# Side-chain edits in a minibinder against a PemK/MazF family toxin

The target is a bacterial PemK/MazF family toxin from a type II toxin-antitoxin system. Its site centers on an exposed β-strand edge, flanked by loops and the largely hydrophobic end of the C-terminal helix.

Target sequence: MPRRHRTLISRGEIWDADIPGVGKHPVVVITRDSALTLVTSVVCVLITSSVHGHVAEVEVGREEGLDRASSANCDNIFTLPKTVLTRRRGRLGPSKSVELDRALMVALGLA

Starting binder, 63 residues: MEITAEELAERLRREVPRFLGVTVRELPGGYFEAVFVKDDEGRALTANLPVDNPVEAQLAVLN

Computed backbone of the complex, before any changes:
Amino acid sequence: MPRRHRTLISRGEIWDADIPGVGKHPVVVITRDSALTLVTSVVCVLITSSVHGHVAEVEVGREEGLDRASSANCDNIFTLPKTVLTRRRGRLGPSKSVELDRALMVALGLA
Amino acid sequence: MEITAEELAERLRREVPRFLGVTVRELPGGYFEAVFVKDDEGRALTANLPVDNPVEAQLAVLN
């Protein structure tokens, strides 16, 4: 079984996270897979039920493991210890993964 | 080893100059909230960084 640094996490997975000072929220992991086995913290995008259709948002729902229509707002990112990721809910499929990459480029000022 | 919010903001402005501005504040729960202004319409990226190692983690994501 994984230790707190050996949890098997992949980019594009959706996890419940206990975010200090914020509470329990789903997040999508955006740290590249090549780094995930080497780091103690991961970069995530917060998922909320507020869906606005902005260019930096990715719509997610039951296919990705969420209970209702939601969005990942790439303009709001968190660096979180792996240990606060408590339960994997699902993952982005290929088309949503492409959307995530494009949304991140916009959010980070790279597009 | 201890960086203030103002010191982090100054460093982020120098290291990630593609944004119009950066403000940083400390939040409850041990995080800095860094707000990077993207355009003159007020669009922004918000990055929430742990106070105990915020610079290297953020620079790796942003560069």

All structures are predictions, and every outcome comes from comparing computed interfaces, with nothing measured.

The starting binder's third strand pairs with the target backbone at Asp75, Ile77 and Thr79, while binder loop residues Arg18, Phe19 and Lys38 meet the helix end. Edits always refer to the binder. Each design is compared with its parent, the best design up to that point.

## Phe19Trp + Ala57Glu + Leu62Tyr

This design ranks worse than the starting binder. In the parent, Phe19 rests against target Leu108, while Ala57 and Leu62 in the second helix graze target Thr79 and Leu108, respectively. All three side chains grow, so crowding is plausible, but the variant cannot be placed reliably enough to tell.

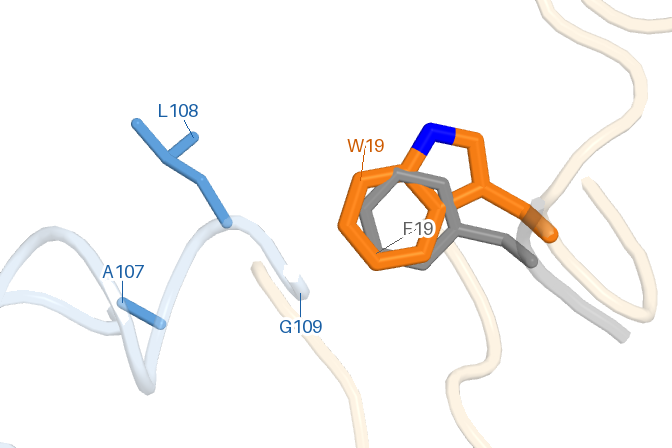
Phe19Trp beside target Ala107, Leu108 and Gly109, with the old side chain gray, the new one orange and target residues blue. These views use one predicted model apiece and draw its polar contacts as dashes; the discussion ignores those that don't recur across predictions.

## Leu45Lys + Ala57Gly + Gln58Ser

The calculation strongly disfavors this combination and finds no dependable binding geometry. Leu45, on the pairing strand, lies against target Asp75, Ile77 and Leu108 in the parent. Lysine may bring charge into a partly hydrophobic patch, while glycine and serine may loosen the second helix, where Ala57 and Gln58 make little or no target contact.

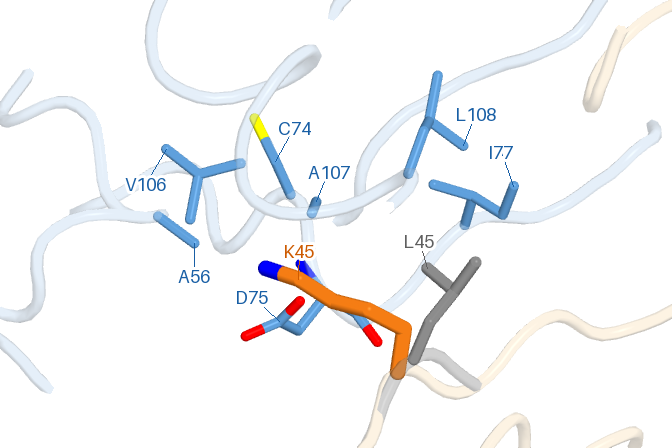
Leu45Lys overlaid on the parent's pose, near target Asp75, Ile77 and Leu108.

## Gly29Ser + Gln58Met

These edits are predicted to be highly damaging. The parent's loop residue Gly29 only brushes target Pro20 and Gly21, and Gln58 has no persistent partner, so contacts do not explain the result. The loop may need glycine's conformational freedom, although the variant's placement is uncertain.

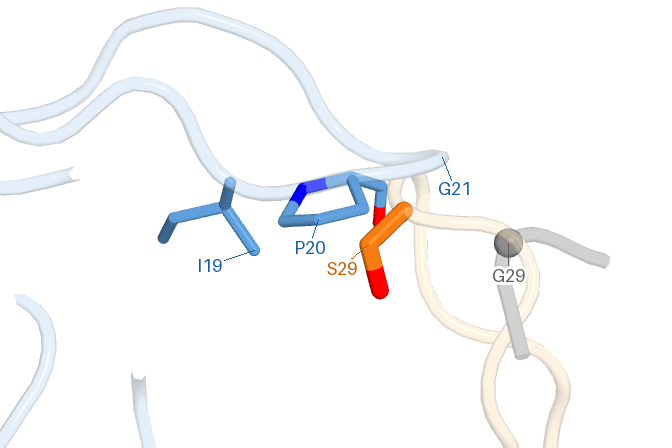
Gly29Ser overlaid on the parent's pose, beside target Ile19, Pro20 and Gly21.

## Tyr31Trp + Ala57Val

This pair is predicted to be advantageous, and the design becomes the parent. On the binder's second strand, Tyr31 contacts target Pro20. Tryptophan reaches target Ile19, Phe78 and Leu80 and hydrogen-bonds to the Pro20 backbone. Val57 sits more firmly against target Thr79 than alanine does, and binder Val61 gains contact with target Leu108. The indole's broad face and NH donor appear well suited to a hydrophobic patch bordered by exposed backbone, though either edit may contribute.

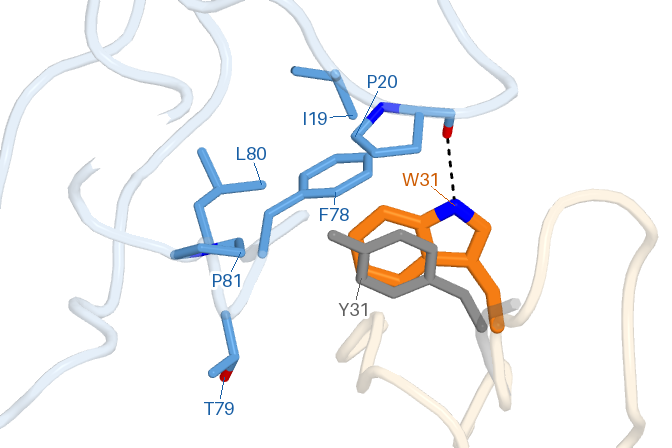
Tyr31Trp among target Ile19, Pro20, Phe78 and Leu80.

## Arg18Gln + Gly30Asp + Phe32Tyr

The design is disfavored by the calculation. Gln18 preserves arginine's hydrogen bond to the backbone of target Leu108 but loses its packing against target Leu110, perhaps because it is shorter. Binder Leu45 also loses contact with target Leu108. Positions 30 and 32 have no lasting target contact before or after, so any effect there is probably indirect.

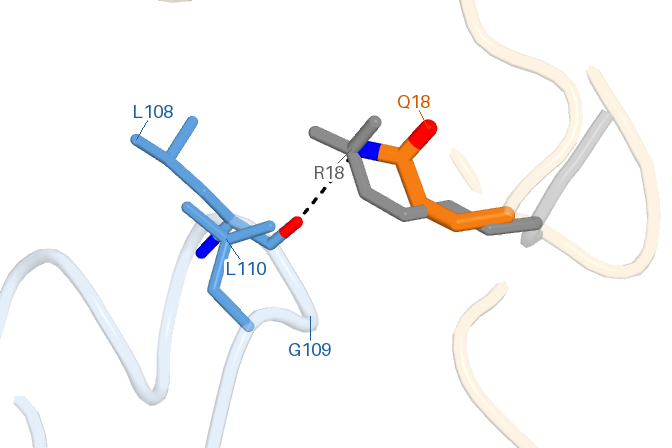
Arg18Gln beside target Leu108, Gly109 and Leu110.

## Ala34Val + Ala44Gln + Asn48Ile + Leu49Met

Together these edits rank worse. Ile48 retains the strand pairing and contact with target Phe78, but lacks the amide through which Asn48 hydrogen-bonds to target Asn76 and the Ile77 backbone. Packing also lapses between binder Trp31 and target Phe78, and between binder Ala47 and target Ile77. The other edited positions remain marginal to the interface or outside it, making the missing amide the likeliest cause.

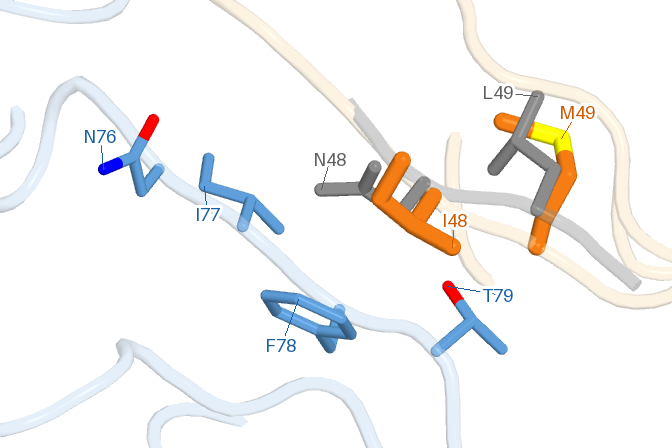
Asn48Ile and Leu49Met along target Asn76, Ile77, Phe78 and Thr79.

## Arg18Leu + Leu45Met + Asn48Lys + Pro50Thr

This set ranks far worse, with no trustworthy model of the complex. Every edit alters a contact residue: Arg18 at the target's helix end, and Leu45, Asn48 and Pro50 along the target segment from Asp75 to Thr79. Disturbing both regions at once may explain the size of the decline.

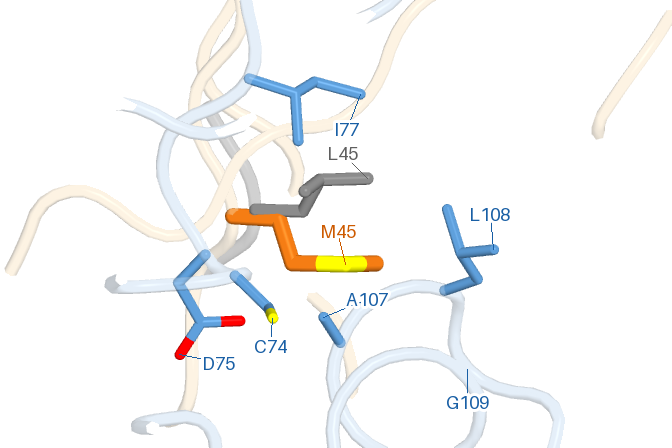
Leu45Met superimposed on the parent's pose, near target Asp75, Ile77 and Leu108.

## Trp31Met + Val57Ser

The pair is predicted to be damaging. Met31 only skims target Pro20 and Thr79, giving up tryptophan's hydrophobic contacts and hydrogen bond, whereas Ser57 still meets target Thr79. Binder Asn48 loses its side-chain hydrogen bonds and Ala47 its packing against target Ile77, suggesting that the large ring also helps seat the neighboring strand.

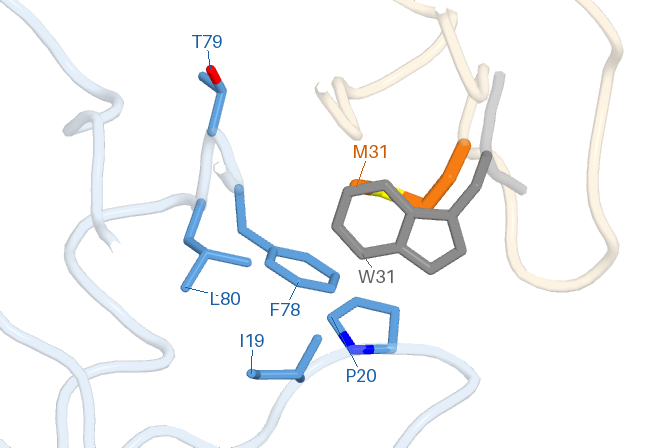
Trp31Met near target Ile19, Pro20, Phe78, Thr79 and Leu80.

## Lys38Val + Thr46Gln + Asn48Met

The calculation disfavors this design. Lys38 forms a salt bridge with target Asp75 and a hydrogen bond to the backbone of target Val106, and valine supplies neither. Met48 keeps the strand pairing but loses the amide's hydrogen bonds, and binder Leu45 loses contact with target Leu108. Gln46 adds a hydrogen bond to target Asn76, apparently too little to compensate.

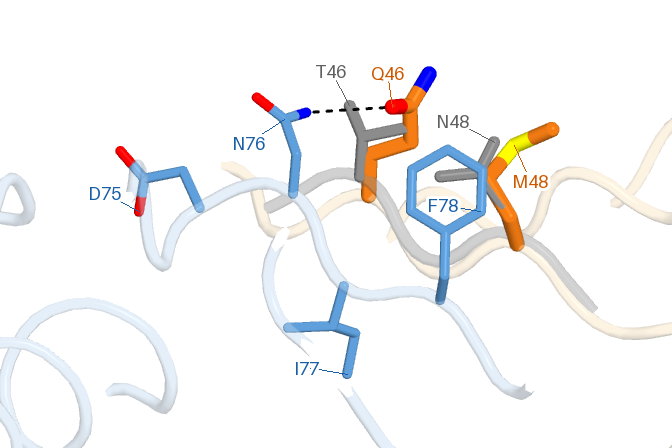
Asn48Met and Thr46Gln opposite target Asp75, Asn76, Ile77 and Phe78.

## Arg18Tyr + Trp31Met + Lys38Tyr + Leu45Arg

This combination is predicted to be severely damaging, and its position on the target is unresolved. It removes the basic side chains at the target's helix end and the indole beside target Phe78, while putting a charge where Leu45 meets target Ile77. Several of these changes probably add together.

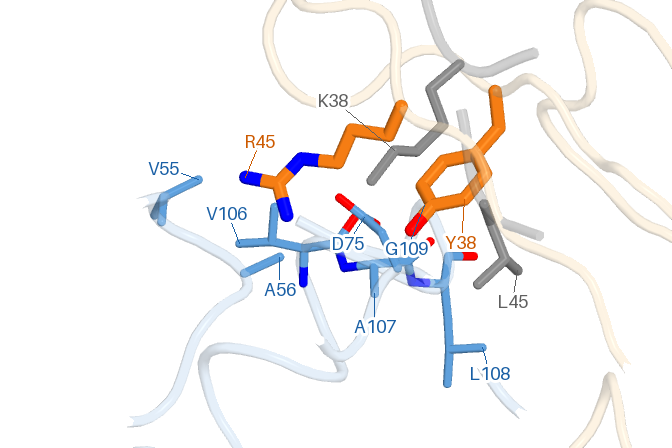
Leu45Arg and Lys38Tyr overlaid on the parent's pose, near target Asp75, Val106, Ala107 and Leu108.

## Phe19Ile + Lys38Gln + Leu49Gln + Val61Gly

The design ranks far worse and yields no reliable complex. Glutamine cannot reproduce the Lys38 salt bridge to target Asp75, and glycine removes the side chain that meets target Val43 and Leu108. Replacing Phe19 may further uncover target Leu108, whereas Leu49 has little contact to lose.

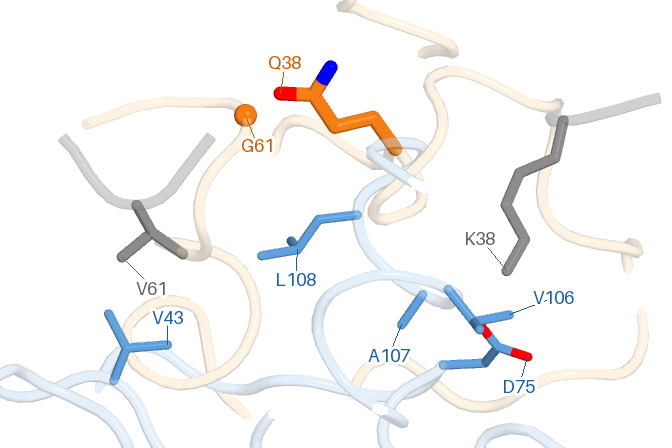
Lys38Gln and Val61Gly superimposed on the parent's pose, with target Val43, Asp75, Val106 and Leu108.

## Asp40Glu + Leu49Ile + Ala60Asp

The calculation favors this design, and all three edits carry forward. Ala60 in the second helix has no regular target partner, but aspartate forms a salt bridge with target Arg32. Nearby, binder Gln58 gains packing and a hydrogen bond with target Thr79. Neither Glu40 nor Ile49 engages the target consistently, so the charge pair is the most visible explanation, although it is not tested alone.

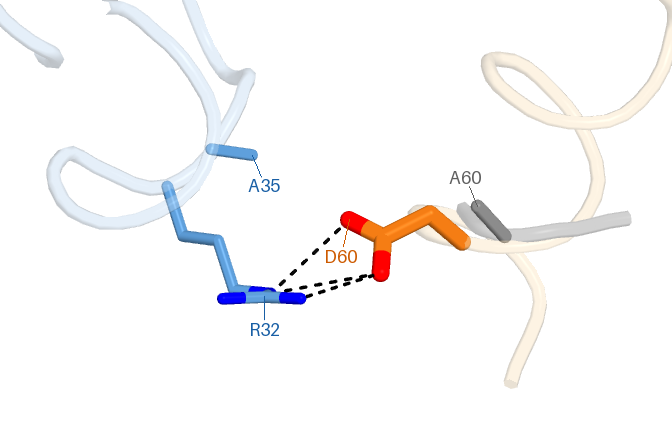
Ala60Asp near target Arg32 and Ala35.

## Ala47Ile + Pro50Glu

These edits to the pairing strand are strongly disfavored. Ile47 contacts target Ile77 as alanine does, Glu50 lies against target Pro81 where proline meets Thr79, and binder Arg18 gains contact with target Gly109. Such modest shifts do not explain the large decline. Added bulk at position 47, or added charge and flexibility at position 50, could contribute.

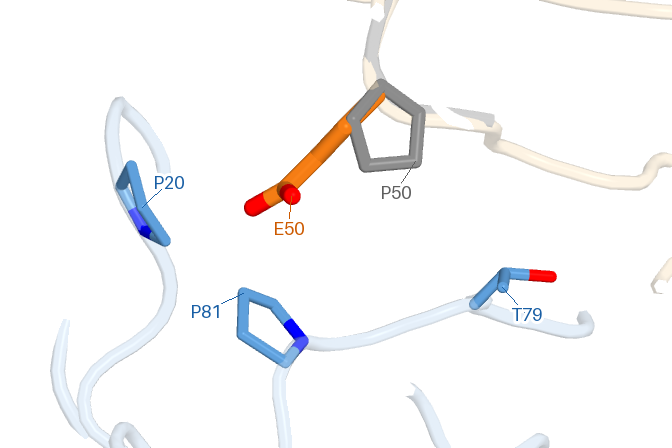
Pro50Glu with target Pro20, Thr79 and Pro81.

## Arg18Ser + Ala44Glu + Leu45Ile + Asn48Ile

This design ranks far below the parent, and its docking is uncertain. Serine probably lacks the reach of Arg18 toward target Leu108 and Leu110, and Ile48 again removes the amide that meets target Asn76. Glu44 might repel target Asp75, while Ile45 changes the shape presented to target Ile77.

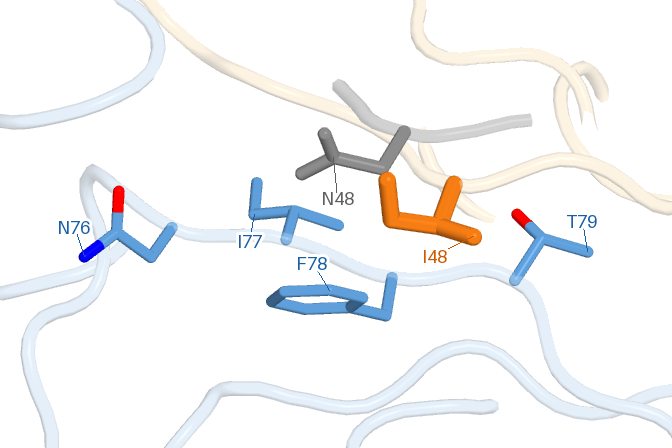
Asn48Ile beside target Asn76, Ile77, Phe78 and Thr79.

## Thr46Val + Gln58Leu + Asp60Asn + Val61Phe

This set is predicted to be advantageous and becomes the parent. Phe61 keeps valine's contacts with target Val43 and Leu108 and extends to target Ile30, Thr31 and Ile77. Val46 maintains the backbone pairing. Asn60 gives up the salt bridge to target Arg32, and Leu58 the hydrogen bond to target Thr79. Binder Val57 picks up packing on that threonine, while Leu45 loses target Leu108. Fuller occupation of the hydrophobic patch by Phe61 plausibly outweighs the losses, though no variant isolates it.

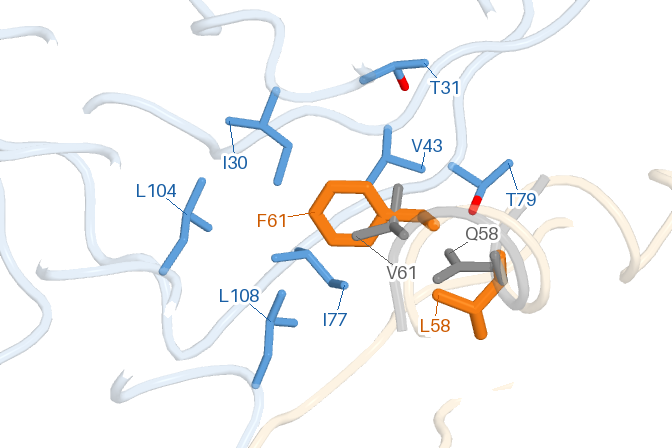
Val61Phe and Gln58Leu near target Ile30, Thr31, Val43, Ile77, Thr79 and Leu108.

## Phe19Gln + Lys38Arg + Leu58Gln

The calculation strongly disfavors these edits and settles on no credible arrangement. Gln19 replaces the ring against target Leu108 with a polar group. Arg38 retains the charge but may fit poorly where lysine joins target Asp75 to the backbone of target Val106 and Ala107. Gln58 occurs in earlier parents, which makes the other edits the likelier causes.

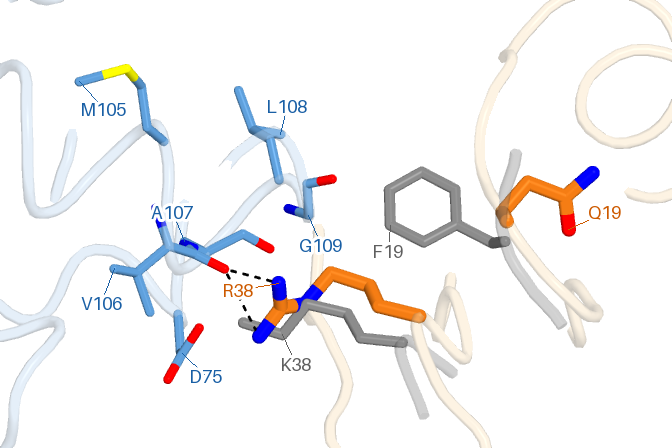
Lys38Arg and Phe19Gln near target Asp75, Val106, Ala107 and Leu108.

## The final design and the target's preferences

The best design carries Tyr31Trp + Asp40Glu + Thr46Val + Leu49Ile + Ala57Val + Gln58Leu + Ala60Asn + Val61Phe. It ranks far better than the start, and its interface is predicted with confidence.

Final sequence: MEITAEELAERLRREVPRFLGVTVRELPGGWFEAVFVKDEEGRALVANIPVDNPVEVLLNFLN

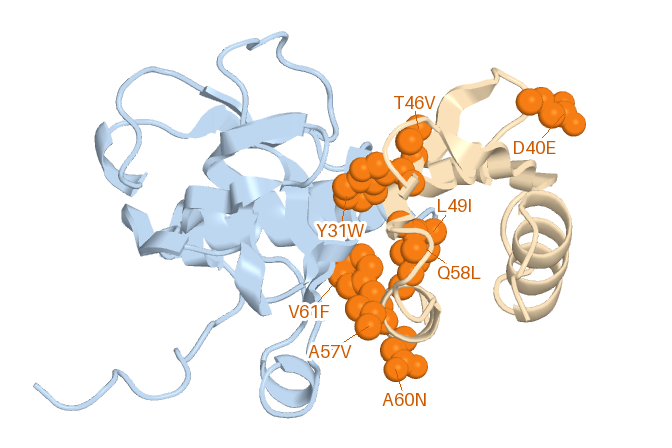
The final complex, with the target pale blue, the binder pale orange and side chains that differ from the start as orange spheres.

The predictions favor a binder strand that pairs through positions 46 and 48 with target Asp75, Ile77 and Thr79. Threonine and valine both support the pairing at position 46, whereas asparagine at 48 adds side-chain hydrogen bonds. Binder Leu45, Ala47 and Pro50 supply packing along this strand.

Around it, the favored design places large aromatics on hydrophobic patches: Trp31 against target Ile19, Pro20 and Phe78, and Phe61 against target Ile30, Val43, Ile77 and Leu108. The smaller Val57 meets target Ser41, Val42 and Thr79. At the target's helix end, binder Phe19 covers Leu108, binder Arg18 and Lys38 donate hydrogen bonds to the backbone, and Lys38 also pairs with target Asp75. A salt bridge to target Arg32 appears optional.

Because the edits come in groups, individual preferences remain inferences. The predictions argue against replacing binder Asn48, Arg18 or Phe19, shrinking Trp31, placing positive charge at 45, introducing glycine into the second helix, or combining bulk at 47 with glutamate at 50. Every design that replaces Lys38 is also disfavored, even the one that keeps its charge.